Researcher: The target is a DUF3040 domain-containing protein from Streptomyces albireticuli, possibly just one domain of it, and the binder is an antibody Fv.

Target sequence: MPSETPDEAIRRLEAERHMYSETFKNTDAGDPVTRAQLQQEMNSRTNEIQEIRADMAAGGDCLQRIVFLALAAGAGATAWWAPWPSWARLLLAVAAVGLLWIGAS

Starting design: VH: EVKLEESGGGLVQPGGSLKLSCAASGFTIDDYYMSWVRQTPDKRLELVAATFSDGDETYYPDSVKGRFTISRDRAKNTLYLQMSSLKSEDTAMYYCTRANPKNPGFLQYWGQGTLVTVSA VL: DIVMTQSQKFMSTSVGDRVTVTCKASQNVGKFLAWYQQKPGQSPKGLIYSASTRDSGVPDRFIGSGSGTDFTLTISNVQSGDLAEYFCQQFKGFPLTFGAGTKLELK

This is the structural model for those sequences.
Amino acid sequence: MPSETPDEAIRRLEAERHMYSETFKNTDAGDPVTRAQLQQEMNSRTNEIQEIRADMAAGGDCLQRIVFLALAAGAGATAWWAPWPSWARLLLAVAAVGLLWIGAS
Amino acid sequence: EVKLEESGGGLVQPGGSLKLSCAASGFTIDDYYMSWVRQTPDKRLELVAATFSDGDETYYPDSVKGRFTISRDRAKNTLYLQMSSLKSEDTAMYYCTRANPKNPGFLQYWGQGTLVTVSA
Amino acid sequence: DIVMTQSQKFMSTSVGDRVTVTCKASQNVGKFLAWYQQKPGQSPKGLIYSASTRDSGVPDRFIGSGSGTDFTLTISNVQSGDLAEYFCQQFKGFPLTFGAGTKLELK
Repeated sequence: MPSETPDEAIRRLEAERHMYSETFKNTDAGDPVTRAQLQQEMNSRTNEIQEIRADMAAGGDCLQRIVFLALAAGAGATAWWAPWPSWARLLLAVAAVGLLWIGAS
Repeated sequence: EVKLEESGGGLVQPGGSLKLSCAASGFTIDDYYMSWVRQTPDKRLELVAATFSDGDETYYPDSVKGRFTISRDRAKNTLYLQMSSLKSEDTAMYYCTRANPKNPGFLQYWGQGTLVTVSA
Repeated sequence: DIVMTQSQKFMSTSVGDRVTVTCKASQNVGKFLAWYQQKPGQSPKGLIYSASTRDSGVPDRFIGSGSGTDFTLTISNVQSGDLAEYFCQQFKGFPLTFGAGTKLELK
């Protein structure tokens, strides 16, 4: 059974929010109870979209950090095992620090 | 007077394609939520596609996602449903609907429907 | 998906009677519910929206009520023209979903 992907969920929530926004535009200002209910429905969708996007960003950041830490470990191991000239060791150290910085940020 | 007139239904084999049309009069389709709703032989109603007032956002349920495409032709004031990879369970009467602008989830106007039969 | 349940598939009535069609939502839909009427051989017609608001031209004898999960459509003083199938539909979220319908018949 296919589940809804994060992108599909965002599009659905955006469509629902848009539906409530159109209803809000057409609701008389003299009916503040209905307008408040519609605003609550719109805010709920906005909050849920932000939550999904935050989860996607957190998952991506974690994977990115793991990849850069693995690359930095490989570069450091290469520098330790090989009899590189001093200038080559400096370049490998700078690359490893750069990869650690990208992965940590 | 608001009027919706569907056409393009017919008999098609499984895996086939069909394009339904809904000619609208009495309003400009770009200003409204428009939908396709089908009624299967057991009389059950199912939303199969929706498009929103500016036409940029669409919705499809899982049962038709990737197979059906809703679109508008602004010059002809006509709504379309492109159906592909048709299955026997797609057999239904297909209705074009226009939502109430003050309550877009209420499908205020329905056309007469066009019958789609998917049979080997 | 929000499942809409109409437990009575058929209801028998007589002209002049009062009949109540029920609809239950699988989760809270607030007042975001509509009712539709489909006469034999015809397309559905919008009847009630926002649980209790009659669409223009709908007679006063059609009374919608409820909120949350439990909804009713009451038809007082049933007329022969009211013999049709009645569907509820939620519009709290997509997909918009319908009940299976309740067919009103003469005794």

Where is the site?

Modeller: It is mostly helical, mixing charged side chains with nonpolar ones such as Ala15 and Met19. Binder residues carry VH or VL, numbered sequentially along each chain; all others are the target's. Every structure and outcome here is computed, and none is measured.

Researcher: What's the verdict on the first step, VH p.Ser53Lys/VL p.Phe32Trp?

Modeller: Favourable: predicted binding improves. VH Ser53 in CDR-H2 only grazes the target, whereas lysine forms a salt bridge with Glu22. In CDR-L1, tryptophan keeps phenylalanine's contacts with Tyr20 and Glu41, reaches Gln37 and Leu38, and hydrogen-bonds to Glu41. Nearby, VL Lys31 gains a hydrogen bond to Thr34. Either edit could be responsible, and both enter the working design.

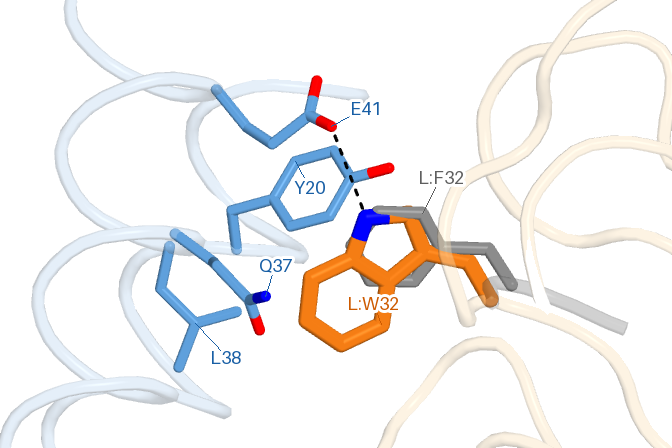
VL p.Phe32Trp is shown with target Tyr20, Gln37, Leu38 and Glu41, with the old side chain gray, the new one orange and the target's residues blue. Only one of the repeated predictions is pictured each time, with dashes for its possible hydrogen bonds; the text goes by what most predictions agree on, which may be fewer bonds.

Researcher: Describe the binding consequence of VH p.Tyr33Gly/p.Glu57Arg.

Modeller: Negligible, as predicted against the working design, which stays. Glycine in CDR-H1 gives up tyrosine's hydrogen bond to His18 and its packing there and on Glu22. Arginine in CDR-H2 removes a negative charge near Glu14 but only brushes His18. A loss and a relief may be cancelling.

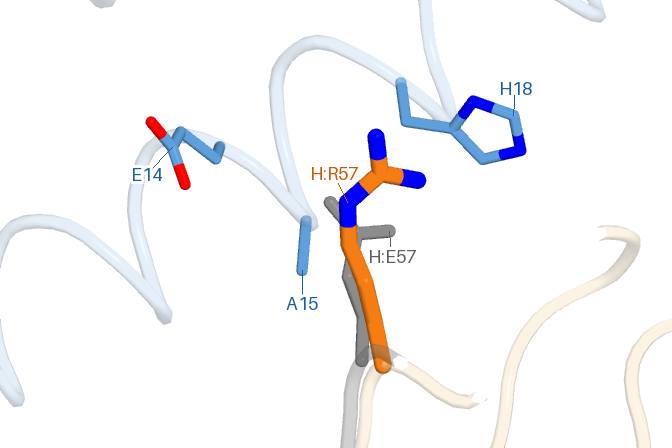
VH p.Glu57Arg is shown with target Glu14, Ala15 and His18.

Researcher: Does VH p.Gly105Asp enhance binding?

Modeller: No, it reduces predicted binding and is dropped. This CDR-H3 glycine hardly meets Met19, while aspartate presses against it, and VH Lys102 loses contact with Asn26. Some contacts appear elsewhere, but a carboxylate beside a nonpolar side chain is probably costly, and the loop may need glycine's flexibility.

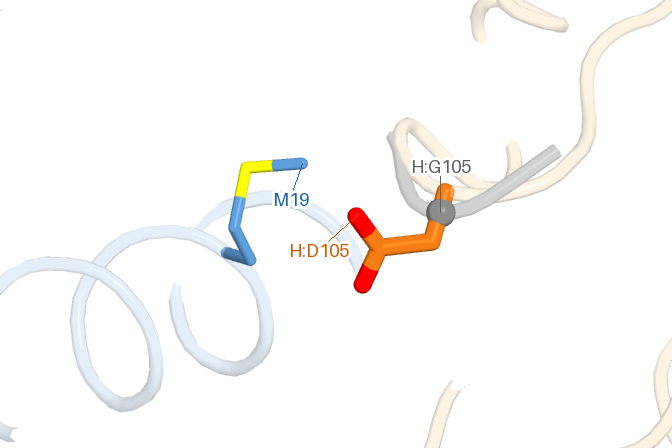
VH p.Gly105Asp is shown with target Met19.

Researcher: Does VH p.Glu57Phe make the binder stickier?

Modeller: Yes, stickier in the prediction, so it joins the working design. Glutamate sits near the like-charged Glu14; phenylalanine instead lies against Arg11, Arg12 and Ala15. The ring likely suits alanine's methyl group and the arginines' long stems, while also ending the repulsion. Framework residue VH Lys65 gains a hydrogen bond to the Ser3 backbone.

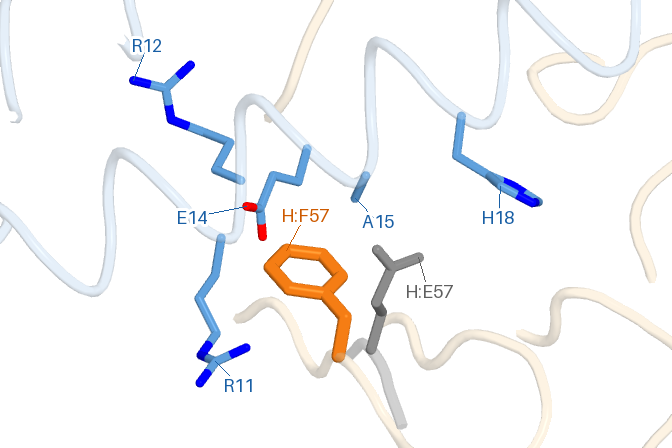
VH p.Glu57Phe is shown with target Arg11, Arg12, Glu14, Ala15 and His18.

Researcher: Does VH p.Lys102Leu/VL p.Lys31Ser make it bind better?

Modeller: No, it is predicted to bind far worse, and neither edit is kept. Leucine in CDR-H3 touches Asn26 just as lysine does. Serine in CDR-L1 loses the hydrogen bond and packing with Thr34 and merely skims Gln37. That is the visible loss, although removing positive charges near the site's glutamates could also matter.

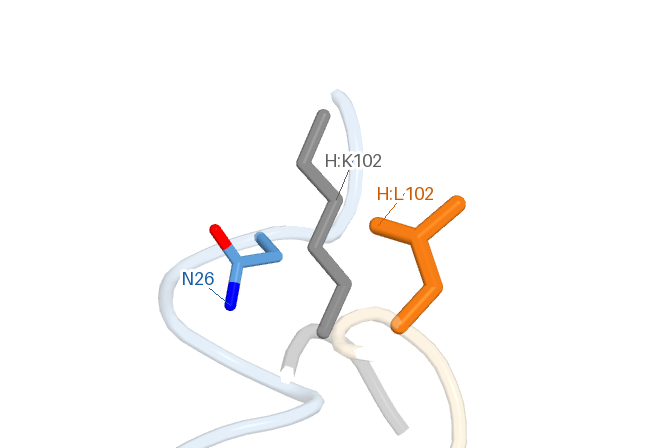
VH p.Lys102Leu is shown with target Asn26.

Researcher: Claim: VH p.Phe57Tyr/VL p.Trp32Phe beats the working design. Agree or disagree?

Modeller: Disagree; modelled binding is far worse, so the working design stands. Tyrosine at VH 57 keeps Ala15 but leaves Arg11 and Arg12. Phenylalanine at VL 32 loses Gln37 and the hydrogen bond to Glu41, while VL Lys31 loses its bond to Thr34 and VL Lys92 its salt bridge with Glu41. This step alone cannot divide the blame.

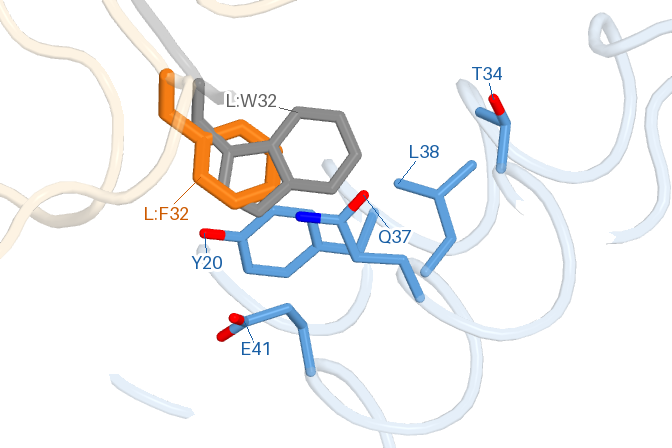
VL p.Trp32Phe is shown with target Tyr20, Thr34, Gln37, Leu38 and Glu41.

Researcher: What's the verdict on VL p.Trp32Phe alone?

Modeller: Unfavourable, with weaker predicted binding, so tryptophan stays. Phenylalanine still meets Tyr20, Leu38 and Glu41, but it misses Gln37 and has no ring NH to donate. The same VL Lys31 and VL Lys92 bonds disappear, suggesting that tryptophan helps position its neighbours. The drop is smaller than with VH Tyr57 included, so that tyrosine probably carries its own cost.

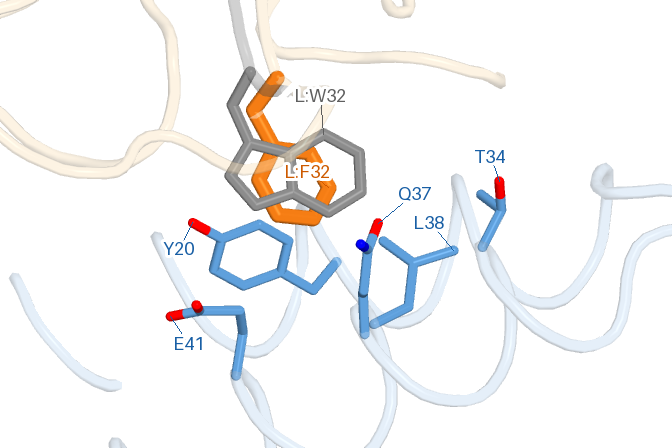
VL p.Trp32Phe is shown with target Tyr20, Thr34, Gln37, Leu38 and Glu41.

Researcher: Sum up the binding consequence of VL p.Trp32Phe/p.Lys92Arg.

Modeller: A steep predicted decline, and the pair is discarded. Phenylalanine again gives up Gln37 and the Glu41 hydrogen bond. In CDR-L3, arginine matches lysine, with backbone hydrogen bonds to Tyr20 and Arg45, a salt bridge to Glu41 and a like charge near Arg45. The result is worse than phenylalanine alone, so arginine seems to add a penalty that its contacts don't explain.

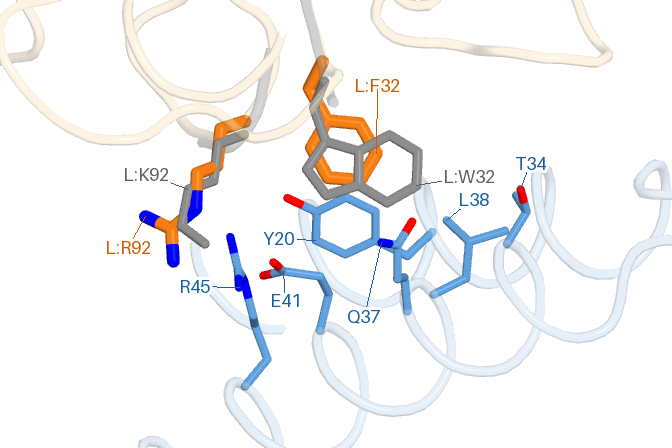
VL p.Trp32Phe/p.Lys92Arg is shown with target Tyr20, Thr34, Gln37, Leu38, Glu41 and Arg45.

Researcher: Does VH p.Tyr33Glu/VL p.Gly93Asp enhance binding?

Modeller: No, it is expected to reduce binding, and the working design is unchanged. Glutamate at VH 33 retains the His18 hydrogen bond but loses tyrosine's contact with Met19. In CDR-L3, glycine scarcely reaches Glu16 or Arg45; aspartate bridges to Arg45 but also crowds the negative Glu16. Repulsion and lost packing may outweigh the new salt bridge.

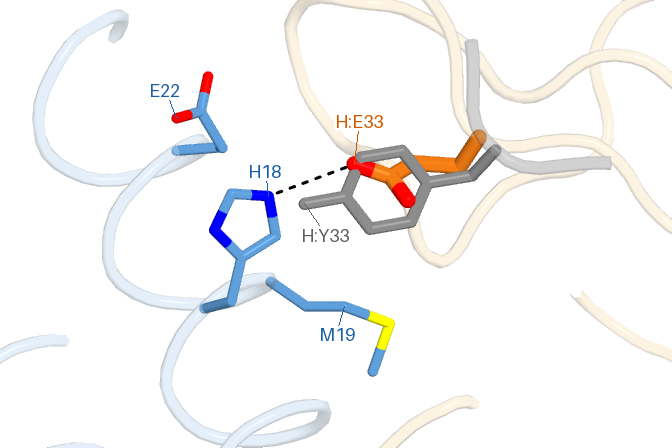
VH p.Tyr33Glu is shown with target His18, Met19 and Glu22.

Researcher: Does VH p.Tyr33His/p.Phe52Leu make it stickier?

Modeller: Yes, it is modelled as stickier, and both edits enter the working design. Histidine trades tyrosine's His18 and Met19 contacts for a hydrogen bond to Glu22, already the partner of VH Lys53. Leucine in CDR-H2 covers Ala15 and Met19 as phenylalanine does. The new bond is a plausible cause, but leucine may also fit better, and neither edit appears alone.

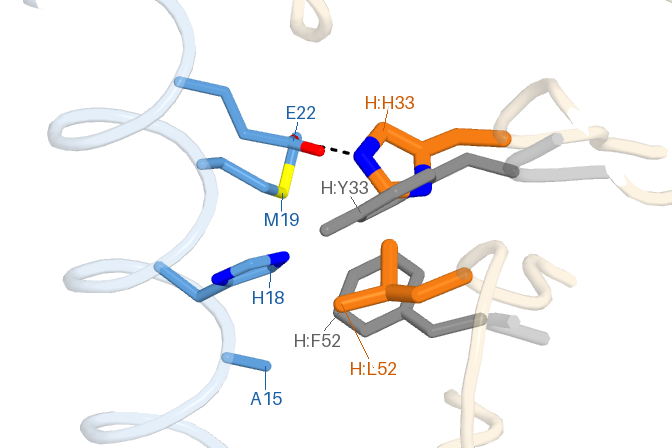
VH p.Tyr33His/p.Phe52Leu is shown with target Ala15, His18, Met19 and Glu22.

Researcher: Does VL p.Trp32Val make it bind better?

Modeller: No, predicted binding falls, so tryptophan remains. Valine just reaches Tyr20, abandoning Gln37, Leu38 and Glu41, and VL Lys31 comes away from Thr34. Like phenylalanine, it seems too small for this patch and offers no side-chain hydrogen bond.

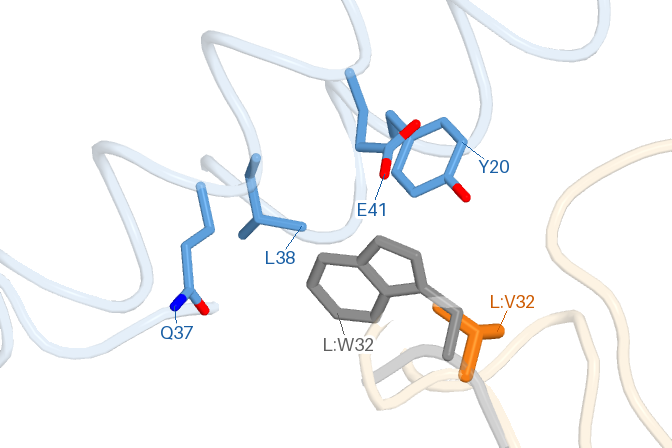
VL p.Trp32Val is shown with target Tyr20, Gln37, Leu38 and Glu41.

Researcher: Claim: VH p.Leu52Phe/p.Lys53Ser is a better binder than the working design. Agree or disagree?

Modeller: Disagree; it is predicted to bind much worse and is set aside. Phenylalanine holds Ala15 but not Met19, and serine forfeits the Glu22 salt bridge. VH His33 also loses Glu22, and VH Phe57 slips from the arginines toward Glu14. Restoring these starting residues appears to unsettle the surrounding loop, though their effects cannot be separated.

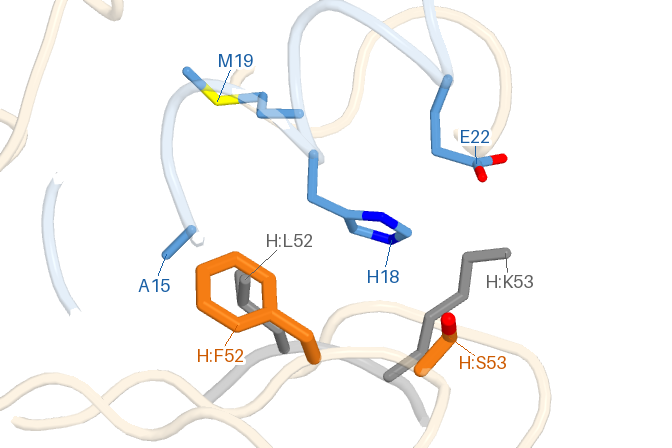
VH p.Leu52Phe/p.Lys53Ser is shown with target Ala15, His18, Met19 and Glu22.

Researcher: What's the verdict on VH p.Leu52Asn/VL p.Phe94Lys?

Modeller: Strongly unfavourable in the prediction, so neither is adopted. The variant has no reliable docked arrangement, leaving its contacts unknown. In the working design, VH Leu52 covers Ala15 and Met19, while VL Phe94 in CDR-L3 rests on Arg12, Glu16 and Met19. Polar replacements plausibly strip that nonpolar cover, and lysine might repel Arg12.

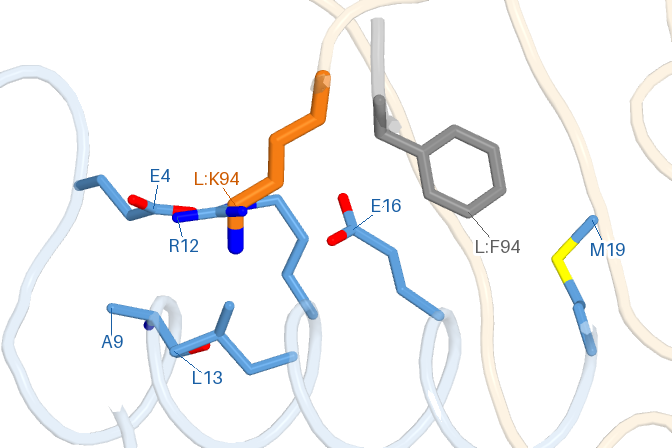
VL p.Phe94Lys, laid onto the earlier design's pose, is shown with target Glu4, Ala9, Arg12, Leu13, Glu16 and Met19.

Researcher: Briefly, what is the binding consequence of VH p.Leu52Tyr/p.Tyr59Arg?

Modeller: A large predicted decline, so the working design holds. Tyrosine at VH 52 keeps Ala15 but exchanges Met19 for His18. Further along CDR-H2, arginine still contacts Arg12 and adds Ala15, but now sets positive charge against positive. The VH His33 bond to Glu22 also goes. Repulsion and poorer fit could both contribute.

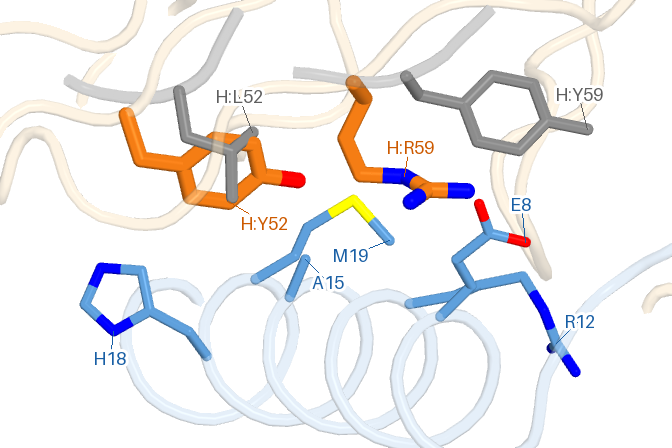
VH p.Leu52Tyr/p.Tyr59Arg is shown with target Glu8, Arg12, Ala15, His18 and Met19.

Researcher: Does VH p.Lys53Phe/p.Phe57Asp enhance binding?

Modeller: No, it sharply reduces computed binding and is not retained. Phenylalanine at VH 53 leans on His18 and Glu22 but cannot form a salt bridge, and VH His33 loses its Glu22 bond too. Aspartate at VH 57 makes no lasting contact, despite the arginines nearby. That patch seems to reward packing more than an opposite charge.

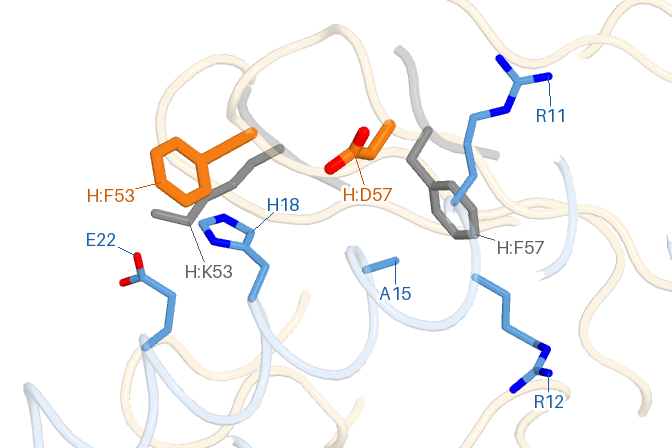
VH p.Lys53Phe/p.Phe57Asp is shown with target Arg11, Arg12, Ala15, His18 and Glu22.

Researcher: Does VH p.Phe57Trp/VL p.Phe94Met make it stickier?

Modeller: No, less sticky by prediction, so both phenylalanines stay. Tryptophan keeps Arg11 and Ala15 but loses Arg12. Methionine preserves the Arg12 and Glu16 contacts, including the backbone hydrogen bond to Glu16, but misses Met19. The VH His33 bond to Glu22 is lost as well. Shape apparently matters beyond hydrophobicity, though either edit could be at fault.

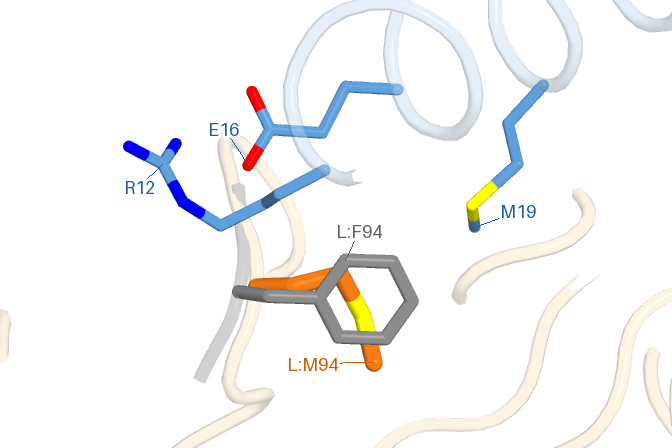
VL p.Phe94Met is shown with target Arg12, Glu16 and Met19.

Researcher: Which design is best overall?

Modeller: The one carrying VH p.Tyr33His/p.Phe52Leu/p.Ser53Lys/p.Glu57Phe/VL p.Phe32Trp. It is predicted to bind far better than the start, with moderate confidence in the interface.

Final design: VH: EVKLEESGGGLVQPGGSLKLSCAASGFTIDDYHMSWVRQTPDKRLELVAATLKDGDFTYYPDSVKGRFTISRDRAKNTLYLQMSSLKSEDTAMYYCTRANPKNPGFLQYWGQGTLVTVSA VL: DIVMTQSQKFMSTSVGDRVTVTCKASQNVGKWLAWYQQKPGQSPKGLIYSASTRDSGVPDRFIGSGSGTDFTLTISNVQSGDLAEYFCQQFKGFPLTFGAGTKLELK

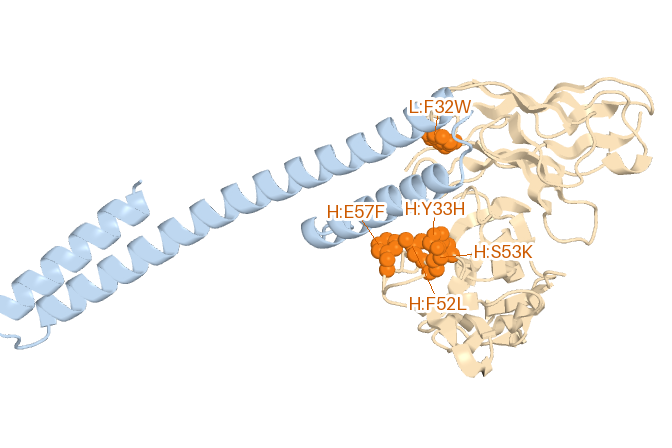
The whole final complex is shown with the target pale blue, the binder pale orange and side chains that differ from the start as orange spheres.

Researcher: What does this target want from a binder?

Modeller: The predictions most clearly favour tryptophan at VL 32, spanning Tyr20, Gln37, Leu38 and Glu41, and phenylalanine at VH 57, against Arg11, Arg12 and Ala15. On evidence from paired edits, they also favour a hydrogen-bonding histidine at VH 33 and a positive lysine at VH 53 for Glu22, with nonpolar VH Leu52 and VL Phe94 over Met19. They support keeping VH Tyr59 against Arg12 and the lysines at VL 31, VL 92 and VH 102.

They disfavour smaller side chains at VL 32 and aspartate at VH 105 and, less certainly, acids near Glu14 or Glu16, positive charges beside Arg12 and polar replacements over Met19. Even the similar-looking tyrosine at VH 57 and arginine at VL 92 seem best avoided.